A tryptophan, lying on a helical face rich in phenylalanines, was the most distinctive residue of the site. The target was protein GrpE from the Parcubacteria group, and the binder was a 90-residue minibinder that met it mainly through its first and third helices.

Target sequence: MGQEEKNLPAEMEKLQLKLLETEKQAQENLAGWQRAQADYANFKRETDQRQKDLFEFANAAFMTEFLPIYSHFKLALEHMPEGQRKIDWVIGIRHIKKQFQDWLKKYKIEEIKTIGELFNHNLHEAVTHEEQAGYKSETIFAEVQPGYTLNGKVLMPAKVKVAK

Starting binder: MLEMFLSLLDLFKEILETLKEYAEESSSESKEVESAIKEVEEEEEEVEEILEDGEDEEEIIEEFEEFYYFVLKMMVAIIVAIIAMRKRNQ

Co-folded model of the target and the binder:
């Protein structure tokens, strides 16, 4: 007993120094873990947003190549003579147009409104400005080429003729 | 992108099946429409294999031109079929 107690003051001081160092290390580790957790949350948020942006860009790029083809297809269907009678294949053509329109809408593609609207340089590209009877100044009176939005953002401006 | 393309292929198949309903059986137009449906089904199988292999859609940008040309081919095939069927019915 006496020999063990004679060593207590030196062992106590040694334990106290070790406790202080351990507490300092624990505080440093906690701060490091809190910093790492914050960095991971920021990295995850940025990575998730970047991936979303890449998917939206790829879809927009595909649609930019597809929509000119669809526009020609739509015009071809619209300019087919309907004939003197209604026949089942004319109804089928209308159904096909509807299927394409629904598909585009599913991917949030909308056609830009043109004829009768006021010219808006954010939505439309004027190919001509000319006087046109029956139309108010700056009103679109003809659509040369359809335009489209994706999620409300202009993907392809509509090419129009504007009354002056 | 691959899911959008697969969805577009489904749309092409639905349209071609509609056109097949209006075509005369055993006509050249009916056979061309059936051939186009088969091509769409083969392309669908190819796209599904790519998805199963786990390729990233952003890594497929190099293959984008092949998908684009297939879309163009199918759109032209649909227009040609419609025109041919319309001329026959006049």
């Amino acid at each position: 007993m006496g020999q063990e107690e004679k060593n207590l003051p030196a062992e106590m001081e040694k334990l106290q120094l070790k406790l202080l160092e351990t507490e300092k290390q624990a505080q440093e580790n906690l701060a490091g873990w809190q910093r790492a957790q914050a960095d991971y949350a920021n990295f995850k948020r940025e990575t998730d947003q970047r991936q979303k942006d890449l998917f939206e860009f790829a879809n927009a790029a595909f649609m930019t190549e597809f929509l000119p083809i669809y526009s020609h297809f739509k015009l071809a269907l619209e300019h087919m003579p309907e004939g003197q009678r209604k026949i089942d294949w004319v109804i089928g053509i209308r159904h096909i147009k509807k299927q394409f329109q629904d598909w585009l809408k599913k991917y949030k593609i909308e056609e830009i409104k043109t004829i009768g609207e006021l010219f808006n340089h954010n939505l439309h590209e004027a190919v001509t400005h000319e006087e046109q009877a029956g139309y108010k100044s700056e009103t679109i009176f003809a659509e040369v080429q359809p335009g489209y939005t994706l999620n409300g953002k202009v993907l392809m401006p509509a090419k129009v003729k504007v009354a002056k | 992108m691959l899911e959008m393309f697969l969805s577009l292929l489904d749309l092409f198949k639905e349209i071609l099946e509609t056109l097949k309903e209006y075509a005369e059986e055993s006509s050249s137009e009916s056979k061309e429409v059936e051939s186009a449906i088969k091509e769409v089904e083969e392309e669908e199988e190819e796209v599904e294999e790519i998805l199963e292999d786990g390729e990233d859609e952003e890594e497929i940008i190099e293959e984008f031109e092949e998908f684009y040309y297939f879309v163009l081919k199918m759109m032209v095939a649909i227009i040609v079929a419609i025109i041919a069927m319309r001329k026959r019915n006049q």

Nothing was measured: the structures were predicted, and each effect came from comparing one computed interface with another. Every mutant was made from the best design so far, the current lead. Swapped residues belong to the binder, and the partners they touch belong to the target.

The first mutant combined F12Y, E57R, F64L and I83V. Phe12 had rested on Phe100 and Phe64 on Phe62 and Glu65, while Glu57 and Ile83 only grazed the target. Predicted affinity decreased sharply. No reliable pose emerged, and the loss could not be assigned to one swap.

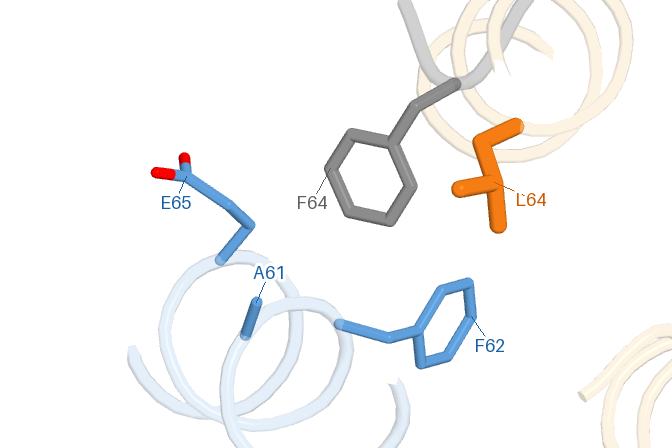
F64L overlaid on the lead's pose near Ala61, Phe62 and Glu65, with the old side chain gray, the new one orange and target residues blue. The close-ups each come from a single predicted structure, whose polar contacts are dashed; a bond that most other predictions lack is treated as absent in the text.

M75A replaced a methionine that reached Phe66, Ile69, Tyr70, Phe73 and Phe100. The result was a large decrease in predicted affinity, with no dependable pose. Alanine was probably too short to fill this hydrophobic hollow.

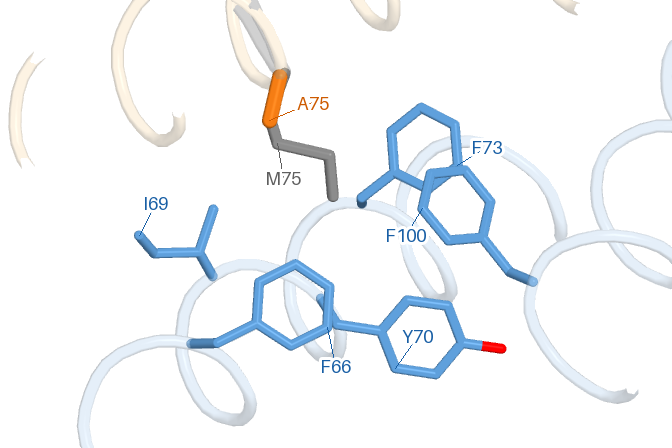
M75A overlaid on the lead's pose among Phe66, Ile69, Tyr70, Phe73 and Phe100.

F5L, S7K, L19F and L72I came together. Phe5 had touched Phe62, Leu19 Ile96, and Leu72 Ile69, while Ser7 hydrogen-bonded to Trp103, Lys106 and Tyr107. Predicted affinity decreased steeply, and the binder could not be placed with confidence. Repulsion between the new lysine and Lys106 was one possible cause.

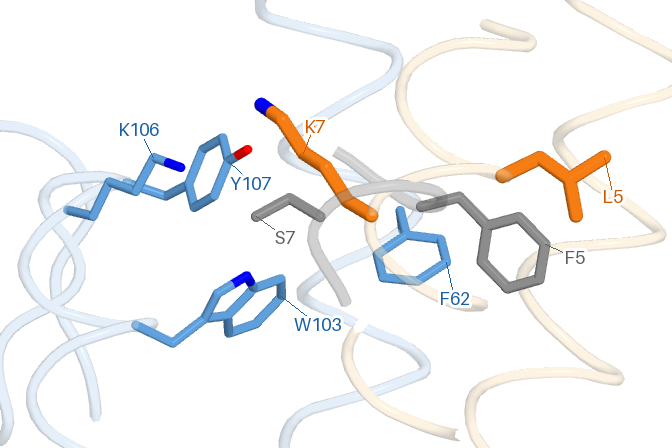
S7K and F5L overlaid on the lead's pose beside Phe62, Trp103, Lys106 and Tyr107.

L8W enlarged a leucine seated among Phe62, Phe66 and Trp103. Predicted affinity decreased greatly. No credible pose remained, perhaps because the indole ring was too bulky for the space between these aromatics.

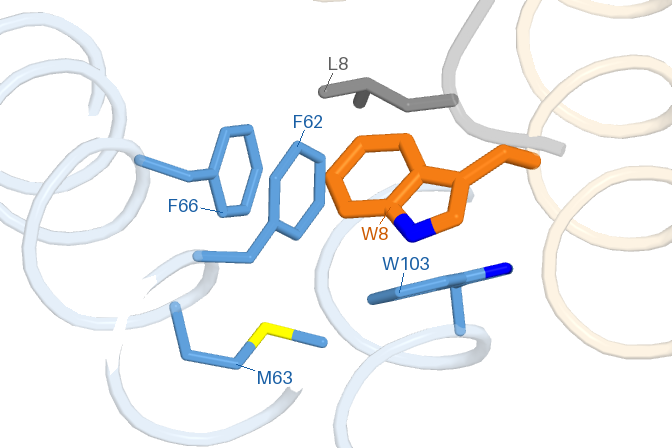
L8W with Phe62, Met63, Phe66 and Trp103.

S7G removed the hydroxyl that bonded to Trp103, Lys106 and Tyr107. This brought a large decrease in predicted affinity and left the pose uncertain. Glycine offers no side-chain hydrogen bonds and tends to loosen helices, and either could have mattered.

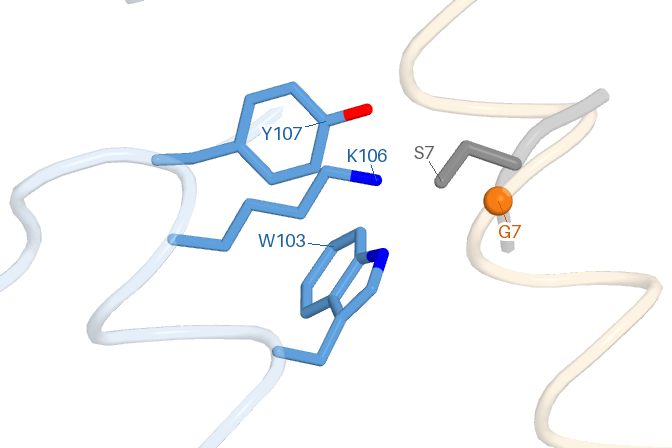
S7G beside Trp103, Lys106 and Tyr107.

I15A shortened a side chain lying against Ile96 and Phe100. Predicted affinity increased, and this mutant became the current lead. Alanine retained only Ile96, but the binder's Thr18 now reached Gly92 and Ile96, and its Ile79 reached Ala76. The smaller, helix-favoring residue may have let the surfaces settle closer.

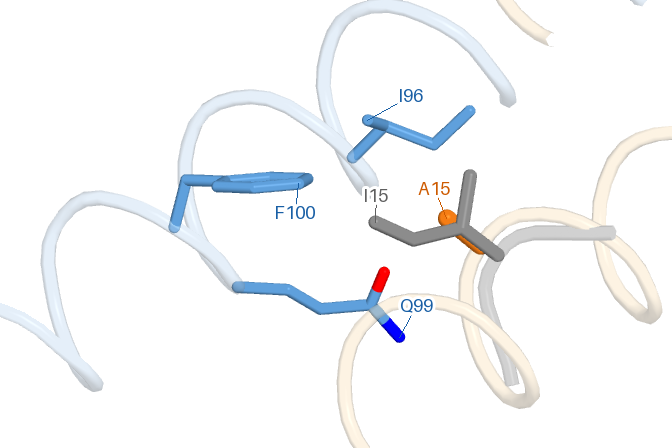
I15A next to Ile96, Gln99 and Phe100.

E14P altered a glutamate that, in the new lead, only brushed Gln99. Predicted affinity decreased substantially, and no trustworthy pose was found. With so little contact to lose, the likelier cause was proline disrupting the binder's first helix.

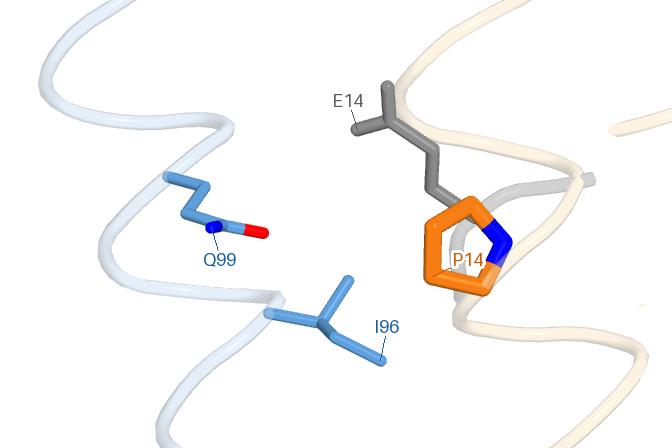
E14P near Ile96 and Gln99.

The next mutant carried E14T, T18Y, F64L and M75Y. Glu14 had been near Gln99, Thr18 on Gly92 and Ile96, Phe64 on Ala61 and Phe62, and Met75 in its aromatic hollow. A steep decrease in predicted affinity followed, without a reliable pose. A rigid tyrosine may have fitted poorly where flexible methionine had sat, though the other swaps could also have been responsible.

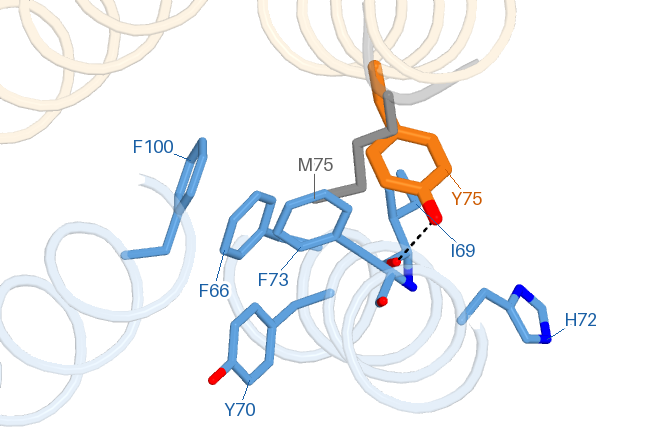
M75Y among Phe66, Ile69, Tyr70, His72, Phe73 and Phe100.

S7E, T18I, Y22E and V76R were tested as a set. Ser7 had bonded to Trp103 and Lys106, Thr18 touched Gly92 and Ile96, Tyr22 covered Asp88, Trp89 and Gly92, and Val76 had no steady partner. Predicted affinity increased, and all four were carried forward. Glu7 formed a salt bridge with Lys106 and a hydrogen bond with Tyr107, while Ile18 spread across Trp89, Gly92, Ile93 and Ile96. Glu22 kept only Trp89, and Arg76 met Ile69. Charge pairing and fuller hydrophobic packing were plausible contributors, although neither was isolated.

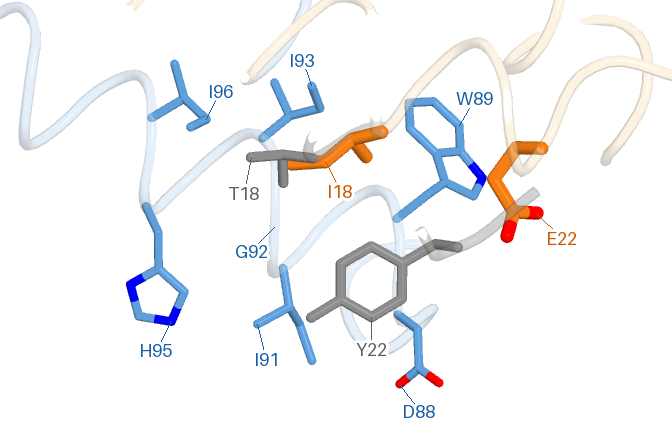
T18I and Y22E facing Asp88, Trp89, Gly92, Ile93 and Ile96.

N89H changed an asparagine that touched Gln84 and Ile87 and bonded to Gln84 through its backbone. Predicted affinity was essentially unchanged, so the lead stood. Histidine kept these contacts and added Trp89, while the binder's Arg76 lost Ile69. A backbone bond would be expected to survive such a swap.

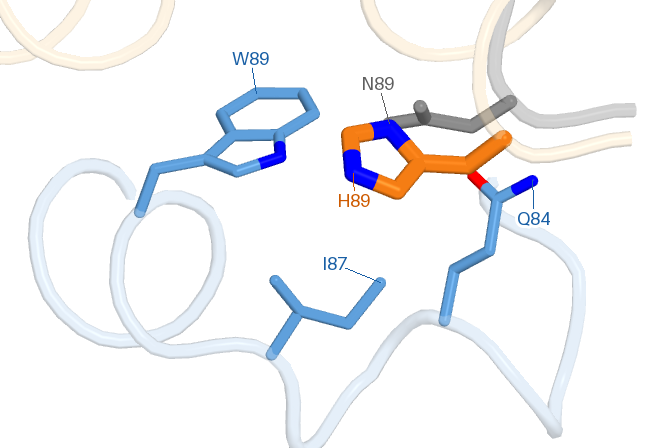
N89H with Gln84, Ile87 and Trp89.

Another mutant joined L8I, A15K, E57P and I79V. Leu8 had contacted Phe62, Phe100 and Trp103, and Ile79 had contacted Ile69, His72 and Phe73; Ala15 and Glu57 scarcely met the target. Predicted affinity decreased sharply, leaving no convincing pose. A lysine facing hydrophobic residues and a proline within the third helix were both suspects.

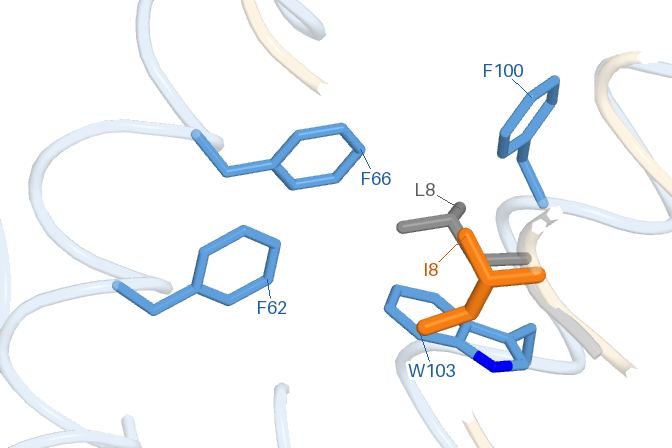
L8I overlaid on the lead's pose among Phe62, Phe66, Phe100 and Trp103.

M1S, E57Q, I60E and Y68Q followed. Met1 had leaned on Asn59, and Tyr68 on Phe62 and Glu65, with a hydrogen bond to the latter; the other two made little or no contact. Predicted affinity held about level, and the swaps were not kept. Ser1 made a backbone bond to Asn59 and Gln68 retained only Phe62, suggesting that the bond to Glu65 was dispensable.

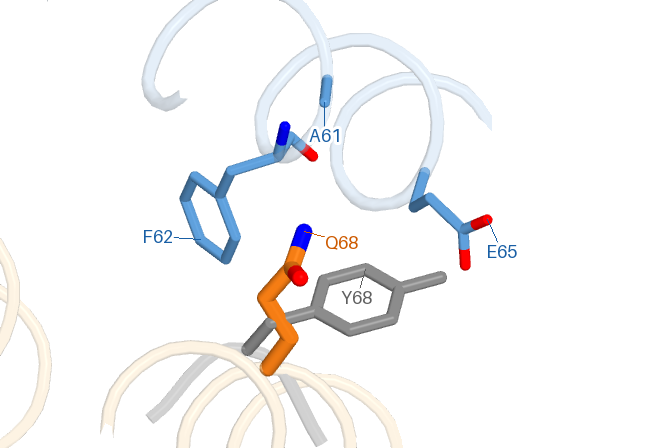
Y68Q beside Ala61, Phe62 and Glu65.

In the mutant bearing E3A, E57D, I79F and M85L, the two glutamates had been peripheral, Ile79 had packed against Ile69, His72 and Phe73, and Met85 against Trp89. The decrease in predicted affinity was large. Leu85 held Trp89, but Phe79 exchanged its former partners for Ala76, and the binder's Met75 lost Phe100. The larger ring may have displaced the third helix.

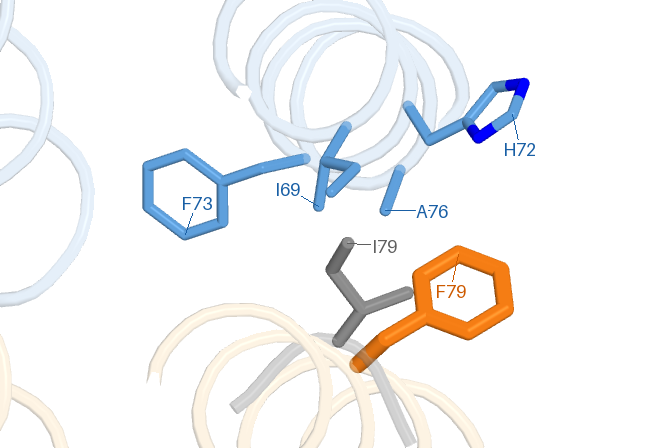
I79F near Ile69, His72, Phe73 and Ala76.

A15V, Y68W, R86N and Q90F were then combined. Ala15 and Gln90 had made only glancing contacts, Tyr68 met Phe62 and Glu65, and Arg86 touched Met80 and Pro81 and bonded to Ala76 and Gln84. Predicted affinity barely moved, leaving the lead in place. Val15 reached Ile96 and Phe90 lay on Pro81 and Gln84, but Trp68 lost Glu65, and Asn86 lost Ala76 and Pro81. Gains and losses may have cancelled.

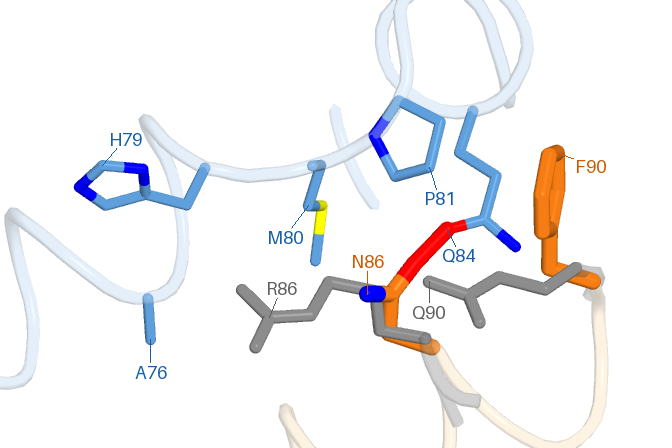
R86N and Q90F around Ala76, Met80, Pro81 and Gln84.

L11I, Y68Q, I79V and R86I made up a further mutant. Leu11 had rested on Gln99, Phe100 and Trp103, Tyr68 on Phe62 and Glu65, Ile79 on Ile69, His72 and Phe73, and Arg86 along the stretch from Ala76 to Gln84. Predicted affinity increased, making this the current lead. Ile11 kept its partners, Gln68 kept Phe62, and Val79 kept Ile69 and Phe73. Ile86 traded hydrogen bonds for packing against Ala76, Met80 and Trp89, and the binder's Glu14 bonded to Gln99. The nonpolar fit of Ile86 may have helped, but the credit belonged to the set.

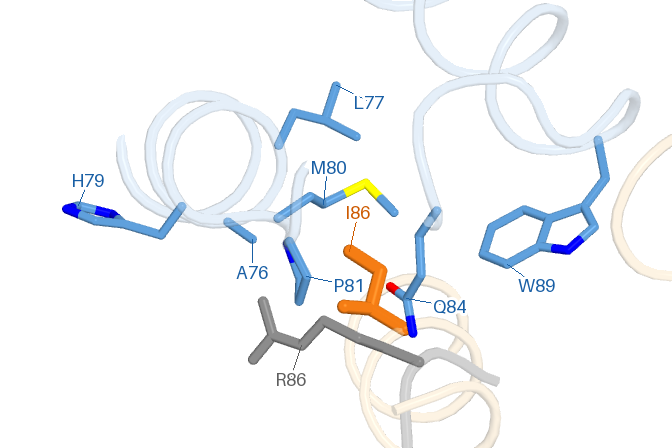
R86I among Ala76, Met80, Pro81, Gln84 and Trp89.

L8Y was accompanied by E22A, R76W and N89M. Leu8 had sat against Phe66, Phe100 and Trp103, Arg76 against Ile69, and Glu22 and Asn89 against Trp89, with Asn89 also bonding to Gln84. Predicted affinity decreased greatly. Tyr8 added Phe62, Trp76 added His72, and Met89 lost the bond to Gln84. The binder's Met4 and Phe5 both left Phe62, suggesting that the tyrosine had pushed them aside.

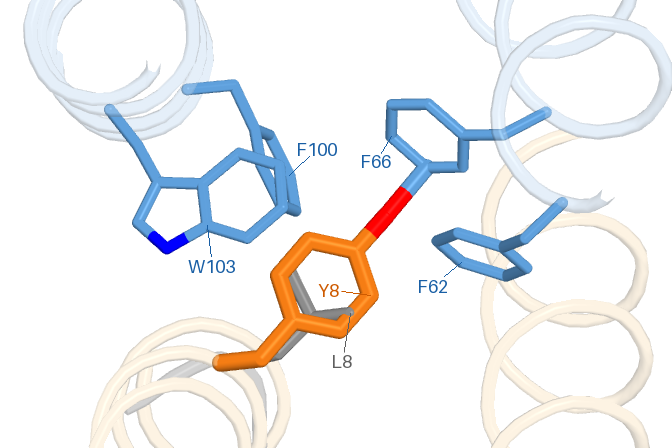
L8Y with Phe62, Phe66, Phe100 and Trp103.

L8W was also tried alone on this lead, replacing the same leucine against Phe66, Phe100 and Trp103. It caused a large decrease in predicted affinity. Trp8 added Phe62 and Met63, but the binder's Met4 and Phe5 again lost Phe62, and Met4 lost its backbone bond to Trp103. The repeated pattern suggested that a large ring here gained contacts at its neighbors' expense.

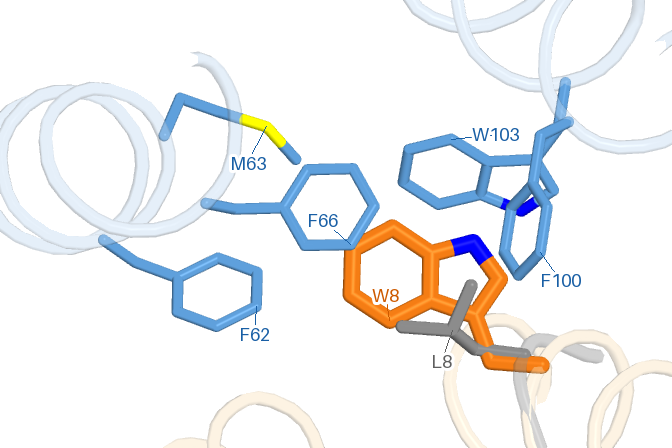
L8W among Phe62, Met63, Phe66, Phe100 and Trp103.

The best design overall carried S7E, L11I, I15A, T18I, Y22E, Y68Q, V76R, I79V and R86I. Its interface was modelled with confidence, and its predicted affinity was far above that of the start.

Final binder: MLEMFLELLDIFKEALEILKEEAEESSSESKEVESAIKEVEEEEEEVEEILEDGEDEEEIIEEFEEFQYFVLKMMRAIVVAIIAMIKRNQ

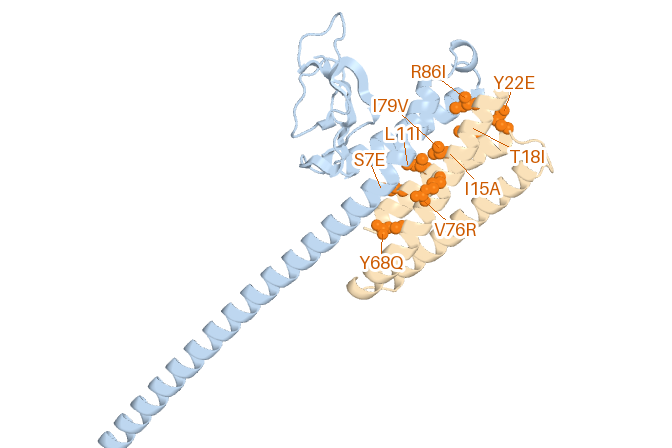
The final complex, with the target pale blue, the binder pale orange and side chains that differ from the start as orange spheres.

The predictions favored closely fitted aliphatic side chains against this aromatic target. The clearest cases were binder Leu8, against Phe66, Phe100 and Trp103, and binder Met75, against Phe66, Ile69, Tyr70 and Phe100. A small residue suited position 15, opposite Ile96. On the weaker evidence of combined swaps, the predictions also favored isoleucine at 11, isoleucines at 18 and 86 around the target's Trp89, valine or isoleucine at 79, and glutamate at 7 to pair with Lys106. Positions 68 and 89 appeared more tolerant. The changes to avoid were large rings at 8 and probably 79, alanine at 75, glycine at 7, and proline within a contacting helix.